# Fitting a minibinder to an NTF2 family protein from Kordiimonas

A phenylalanine sits on one of this target's strands, an aromatic ring among greasy, polar and charged neighbours. The target is a nuclear transport factor 2 (NTF2) family protein from Kordiimonas, or possibly one domain of it.

Target sequence: MSYLKLLALLPFLYLSSAISATDECSKDCQLSKIQAYFAHLDKVSMQGSTVADIDALLGDMHEDVEYIHAEYDANFDRATWRKAFIRNLEAGAYQDGPENITQIIHTIHGNRFVAVEYLGAYKDENGKNILTEPRLAMFGFKDGKIINITEYWIAK

The starting design, a 68-residue helical minibinder: MSSDAEDAAVERSFDPALLRLLAGLVEADDPDVLRKIARVIADHVDDPRRAGRLLPYALRQYERARRR

Predicted starting complex, target first:
Amino acid sequence: MSYLKLLALLPFLYLSSAISATDECSKDCQLSKIQAYFAHLDKVSMQGSTVADIDALLGDMHEDVEYIHAEYDANFDRATWRKAFIRNLEAGAYQDGPENITQIIHTIHGNRFVAVEYLGAYKDENGKNILTEPRLAMFGFKDGKIINITEYWIAK
Amino acid sequence: MSSDAEDAAVERSFDPALLRLLAGLVEADDPDVLRKIARVIADHVDDPRRAGRLLPYALRQYERARRR
């Protein structure tokens, strides 16, 4: 590869880095935080999860994080959300949890939040590929961290 | 709190013009309606806590419209 081609690639890499580096937590940073959230939540919800997985999920969030599950009228802060996860883990709620991979379909950015359309993908007991219905979640940001998550899905 | 009580609280807390705009989207048989609802909220609401209340409200109205 010629030195000129290497130099042409550097501006593209620099521009990507500059966009990420020049904003405290702009669009790319926010998307990265949301991707990490879903990856951690997928791990918590599957067979073999542990308290360490719960703490990994919660560790990147703002201290004042609030989770709202609108259908169940649930409102958790960081401490009560941790307790709910641990209670479910100890009760065996995740024992049969499949290896899910959350797929983000679309993001729509507001000033201090991101609306995310997503779905889950996993294999059922018979090895059949399952895609869940699309869902929407709203992620609020403060100080470069997720501070508010509001989800709505039908558990019918 | 029931979803009916929460819906009433949302309806008291938001600009009626915004609620009418969302109602029009909810009634449309548009395959992109979910994305359009999210865009309208993103364009009109700056506070993520308020946006987080309005999104589930709009989605409940959408589902009710589809059951009619």

All structures and outcomes here are computed, not measured. Each trial makes one or more swaps in the binder and is compared with the best design so far, the parent sequence.

## Helices 3 and 4 of the binder

If I introduce R35A, does predicted binding go down?

Result: Yes, it drops. The swap removes a positive charge from helix 3, but neither version docks convincingly, so the drop is hard to interpret. R35 stays.

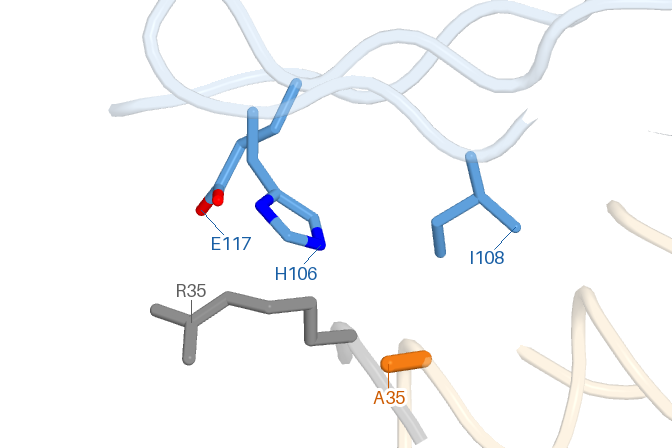
R35A near target H106, I108 and E117, with the old side chain gray, the new one orange and target residues blue. Dashes in these pictures mark polar contacts in a single prediction; the text follows the consensus of the predictions, so the two can differ.

Does P56A bring stronger predicted binding?

Result: Yes, much stronger. A well-defined complex appears, with A56 resting against target A70. Proline lacks the backbone NH that helices use for hydrogen bonding, so alanine may let helix 4 settle against the target. P56A joins the parent sequence.

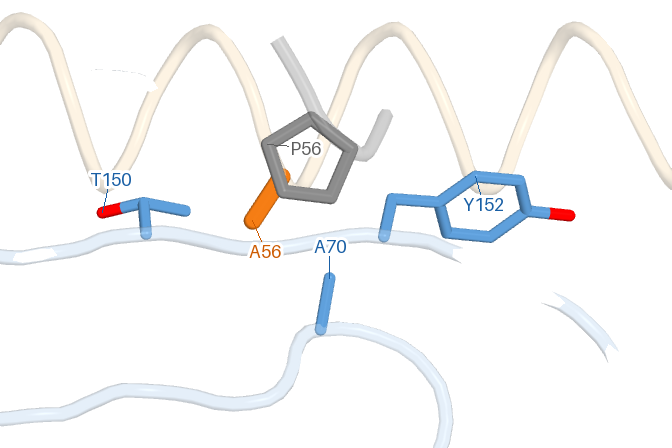
P56A with target A70, T150 and Y152.

How does G52P, also in helix 4, shift modelled binding?

Result: It shifts sharply downward. G52 only grazes target M138, N148 and T150, and with proline the placement becomes uncertain. This parent sequence may be poorly able to absorb a rigid residue there. Glycine stays.

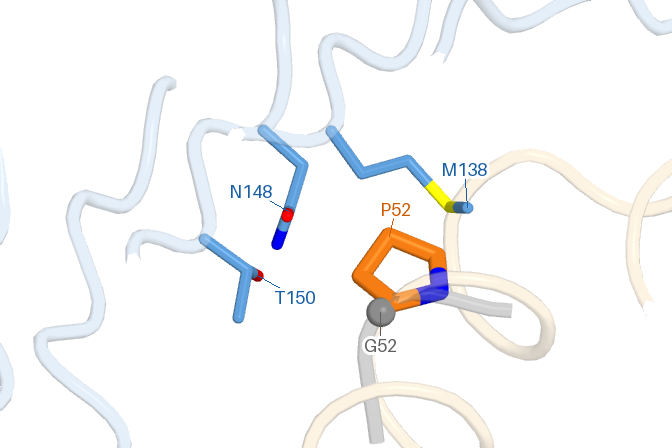
G52P beside target M138, N148 and T150.

Up, down or flat: predicted binding after A42V?

Result: Down. A42 in helix 3 lies against target F113, and valine touches both F113 and I108. Farther away, binder E63 loses its hydrogen bond to target Y152. The branched side chain may nudge the binder out of position, and it is dropped.

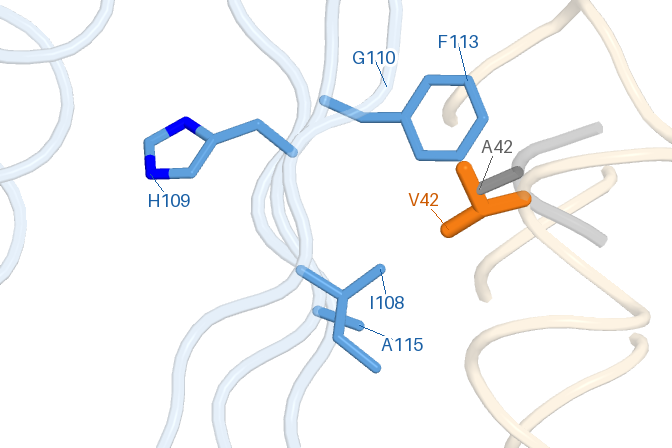
A42V with target I108, G110 and F113.

What does E63Y do to predicted affinity?

Result: It raises it greatly. E63 in helix 4 hydrogen-bonds to target Y152 and leans on it. Tyrosine keeps only the packing, plausibly offering a better surface for the target's ring. Binder D46 and P48 also gain backbone hydrogen bonds to target N111 and N148, respectively. E63Y is carried forward.

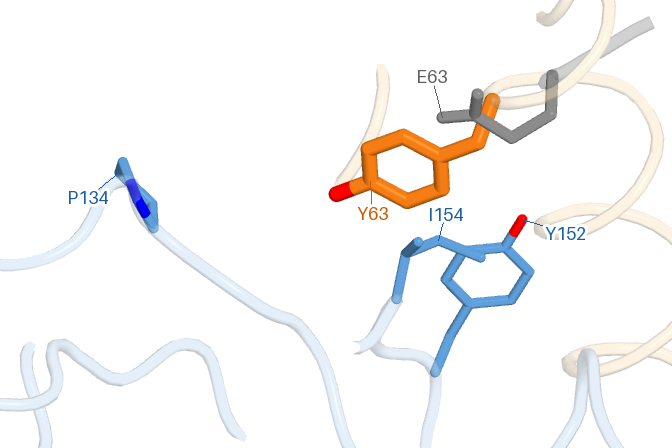
E63Y with target P134, Y152 and I154.

If I introduce G52P into this new parent sequence, does predicted binding go down?

Result: No, it holds about steady. Glycine's backbone hydrogen bond to target T150 gives way to proline packing on M138 and T150, while binder R35 loses its salt bridge to target E117. Perhaps Y63 now anchors the binder well enough to tolerate a swap that was costly before. G52 remains.

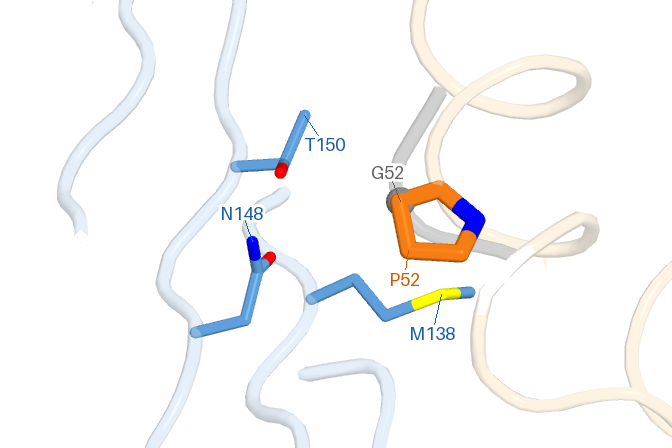
G52P in the Y63 binder, with target M138, N148 and T150.

## Helix 2 of the binder

Does L25V strengthen modelled binding?

Result: No, it roughly matches the parent sequence. Neither leucine nor the smaller valine makes lasting contact with the target, which probably explains the indifference. The swap is set aside.

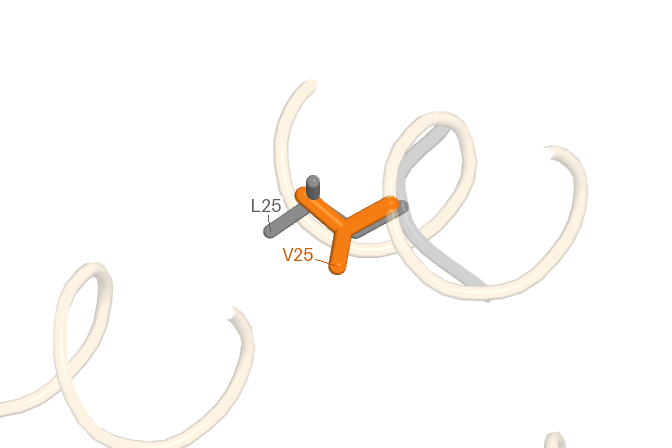
L25V, with no target residue close enough to draw.

## Around target F113 and I108

Which way does A51Y move predicted binding?

Result: Steeply downward. A51 in helix 4 sits against target F113 and M138. Tyrosine touches the same pair, but the binder docks differently, suggesting that the ring does not fit the original arrangement. A51 stays.

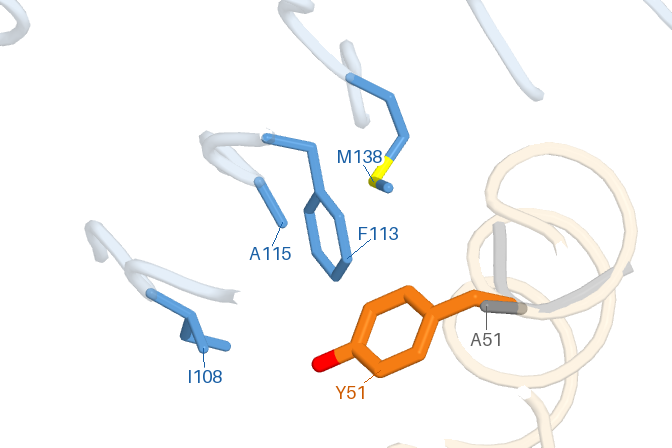
A51Y with target F113 and M138, the old binder laid onto the new pose.

Up, down or flat: predicted binding after A51I?

Result: Far down. Alanine's fit against target F113 and M138 gives way to no reliable docking at all. Isoleucine and tyrosine are shaped very differently, so their shared problem is probably bulk. Alanine is kept again.

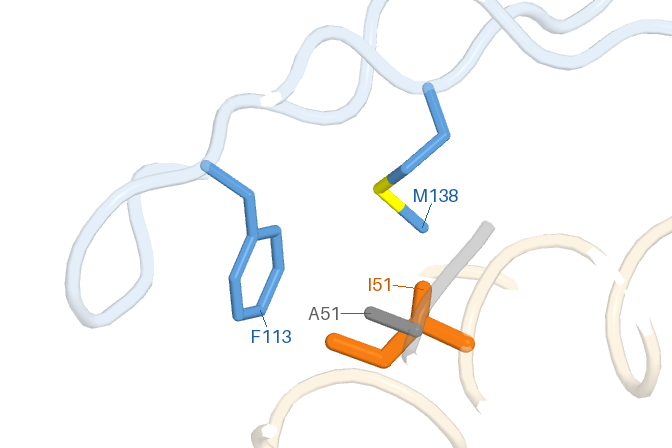
A51I beside target F113 and M138.

What does A38M do to computed affinity?

Result: It reduces it. A38 in helix 3 touches target I108, and methionine extends to A115, V116, E117 and L136 as well. But binder D46, P48 and R49 lose hydrogen bonds to the target. The longer side chain seems to buy local packing at the expense of fit elsewhere, and it is not kept.

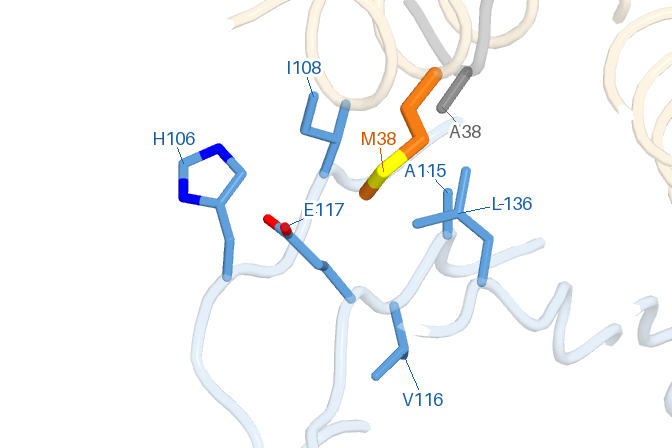
A38M with target I108, A115, V116, E117 and L136.

If I introduce A42L, does predicted binding go down?

Result: Yes, it drops a long way. Leucine adds target I108 and G110 to alanine's contact with F113, but binder A38 comes off I108 and D46 loses its hydrogen bond to target N111. As with valine, extra bulk appears to displace the binder. A42 stays.

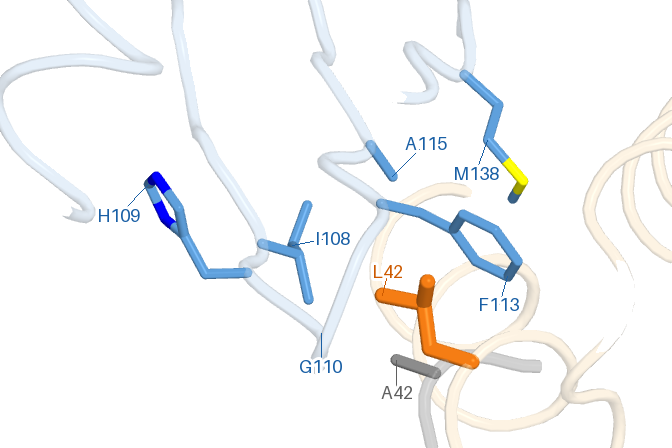
A42L with target I108, G110 and F113.

## Along helix 4 and across to target L136

Does Y62R bring stronger predicted binding?

Result: No, it is about the same. Although it neighbours binder Y63, position 62 has no persistent target contact as tyrosine or arginine. Contacts elsewhere reshuffle to little net effect, and the parent sequence stands.

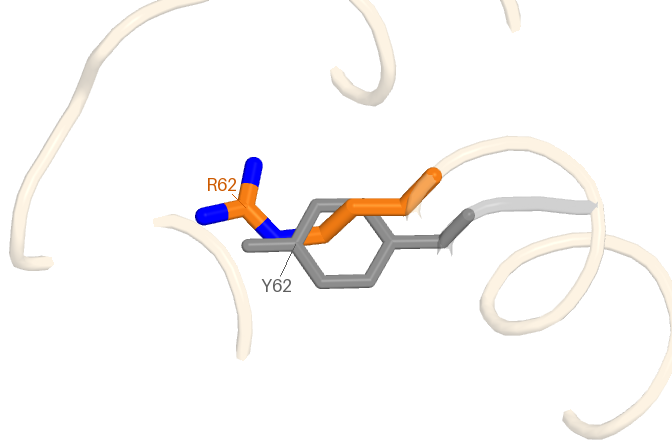
Y62R, with no target residue within drawing range.

How does modelled binding shift with G52R+Y63D?

Result: It shifts far downward. The parent sequence has G52 hydrogen-bonded to target T150 and Y63 against target Y152, while the variant finds no dependable placement. Either the bulky arginine or the lost ring could be responsible. Neither swap is kept.

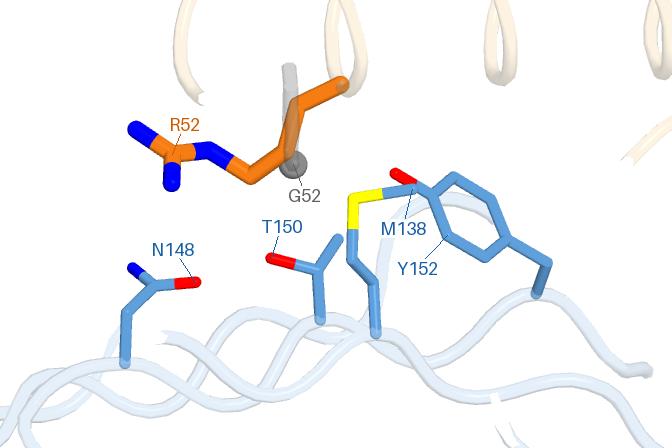
G52R with target M138, N148, T150 and Y152.

Up, down or flat: predicted binding after L25V+L34E?

Result: Up. Position 25 still sits clear of the target. In helix 3, L34 merely brushes target L136, whereas glutamate packs against it, and binder I41 and L55 gain contacts with target F113 and T150, respectively. L25V alone was neutral, which points to L34E, though the contacts do not explain why an acid suits this spot. Both swaps enter the parent sequence.

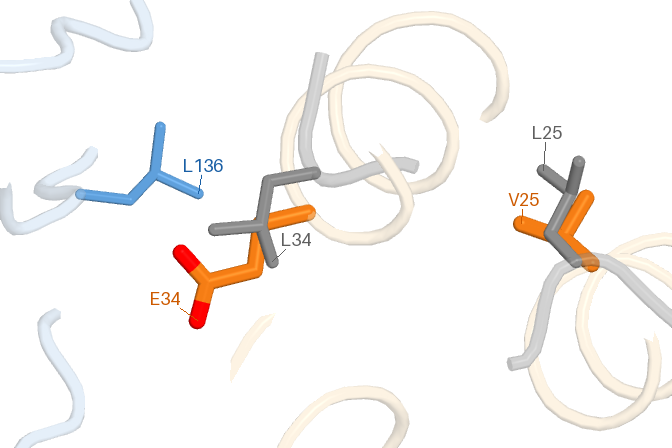
L34E and L25V, with target L136.

What does L55F do to predicted affinity?

Result: It leaves it essentially alone. Leucine and phenylalanine both cover target L136, M138 and T150, though binder E34 slips off L136. This largely greasy patch seems to accept either hydrophobic shape. L55 stays.

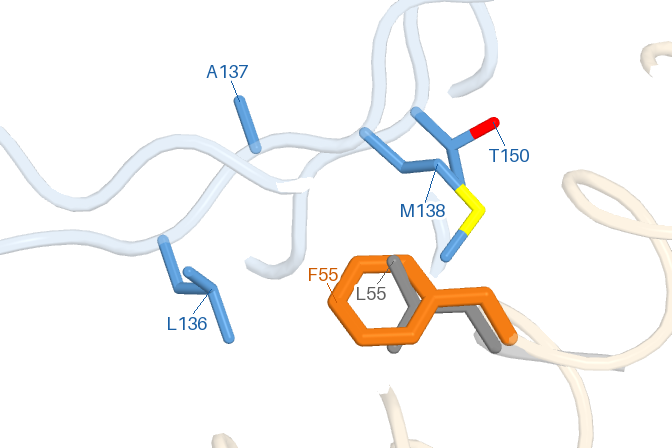
L55F with target L136, M138 and T150.

If I introduce R49Y+R67H, does predicted binding go down?

Result: Yes, it drops. R49 in helix 4 forms a salt bridge with target E66, hydrogen-bonds to the D64 backbone and touches I147; tyrosine only packs against I147 and N148. R67, in the binder's tail, pairs with target E71 and hydrogen-bonds to Y152; histidine just skims I154. Lost charge pairing is the likely cost, but the swaps cannot be separated. Both arginines stay.

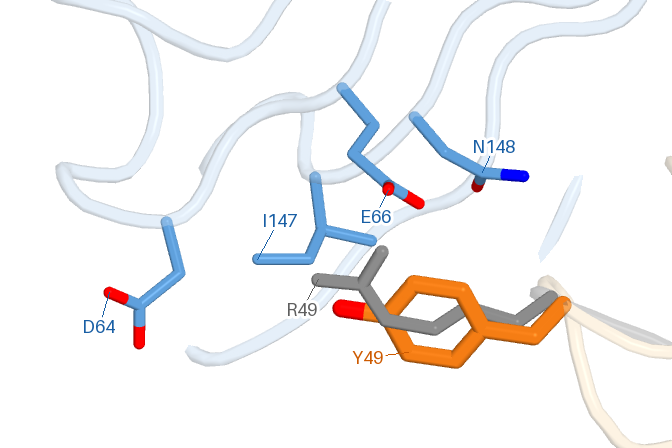
R49Y with target D64, E66, I147 and N148.

Does L55D strengthen modelled binding?

Result: No, it weakens drastically. Leucine's packing on target L136, M138 and T150 gives way to an ill-defined complex. Since phenylalanine was tolerated, the likely trouble is a short, charged side chain on a greasy patch. Leucine is retained.

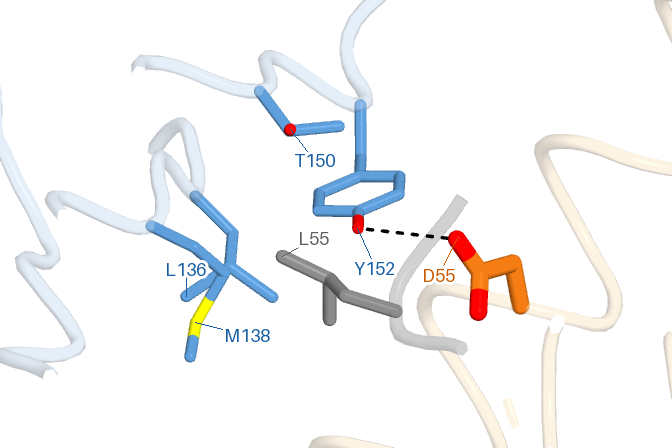
L55D with target L136, M138, T150 and Y152.

Which way does E34R+A51F move predicted binding?

Result: Sharply downward. The binder docks differently, with R34 trading glutamate's contact on target L136 for a hydrogen bond to H106 and a salt bridge to E117. F51 touches target F113, as alanine did. Earlier results make bulk at 51 the main suspect, although E34R is untested alone. Both are discarded.

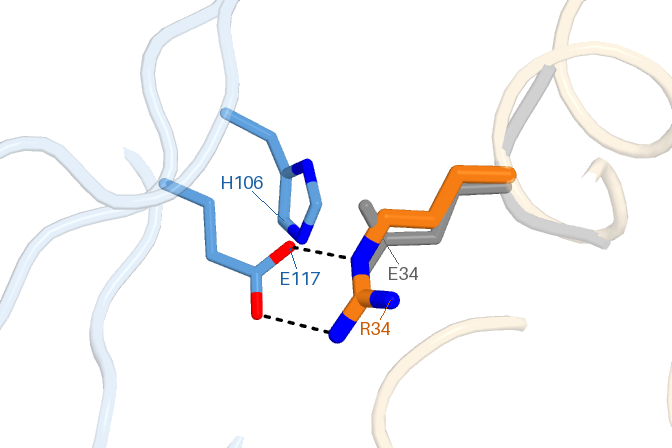
E34R with target H106 and E117, the old binder laid onto the new pose.

Up, down or flat: predicted binding after Y63T?

Result: Down. Threonine still touches target Y152 and adds a hydrogen bond to it, while binder E34 leaves target L136 and approaches the like-charged E117. Glutamate at 63 also made that hydrogen bond and also trailed tyrosine, so a broad ring seems to matter more. Y63 stays.

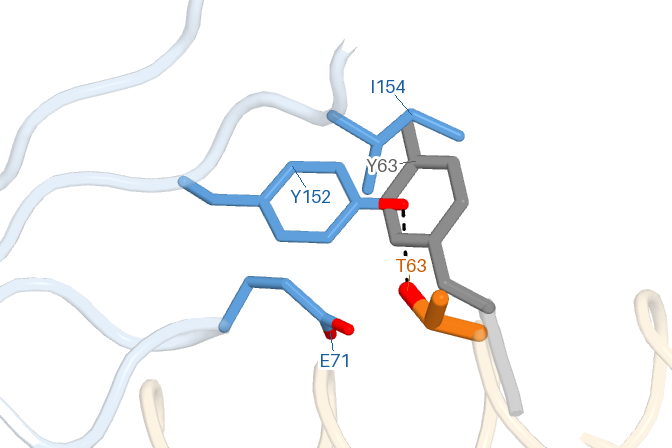
Y63T with target E71, Y152 and I154.

## What the target wants

The best design carries L25V+L34E+P56A+E63Y. It has a confidently modelled interface and is predicted to bind far better than the start.

Final sequence: MSSDAEDAAVERSFDPALLRLLAGVVEADDPDVERKIARVIADHVDDPRRAGRLLAYALRQYYRARRR

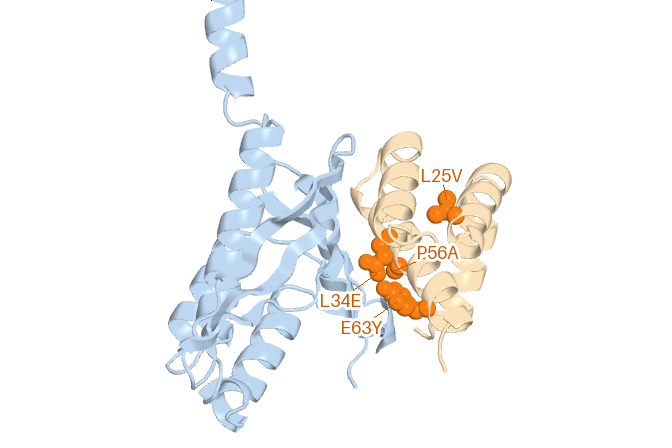
The final complex, target pale blue and binder pale orange, with side chains that differ from the start as orange spheres.

The predictions favor an interface carried by helices 3 and 4. Binder I41, A42 and A51 gather around target F113, and alanine is preferred at 42 and 51, as it is at nearby 38. Position 55 needs a hydrophobic side chain, leucine or phenylalanine, for target L136, M138 and T150. Alanine at 56 suits target A70, and tyrosine at 63 suits target Y152, which binder L59 and R60 also touch.

Around that core, the models favor keeping binder R35, R49 and R67 opposite target E117, E66 and E71, respectively. Binder P48 adds a backbone hydrogen bond to target N148, and E34 appears useful against target L136. Positions 25 and 62 look permissive, while glycine is the safer choice at 52.

The predictions argue against proline at 56, an acid at 55, giving up the ring at 63, and extra bulk at 38, 42 or 51, even when the larger side chain touches more of the target.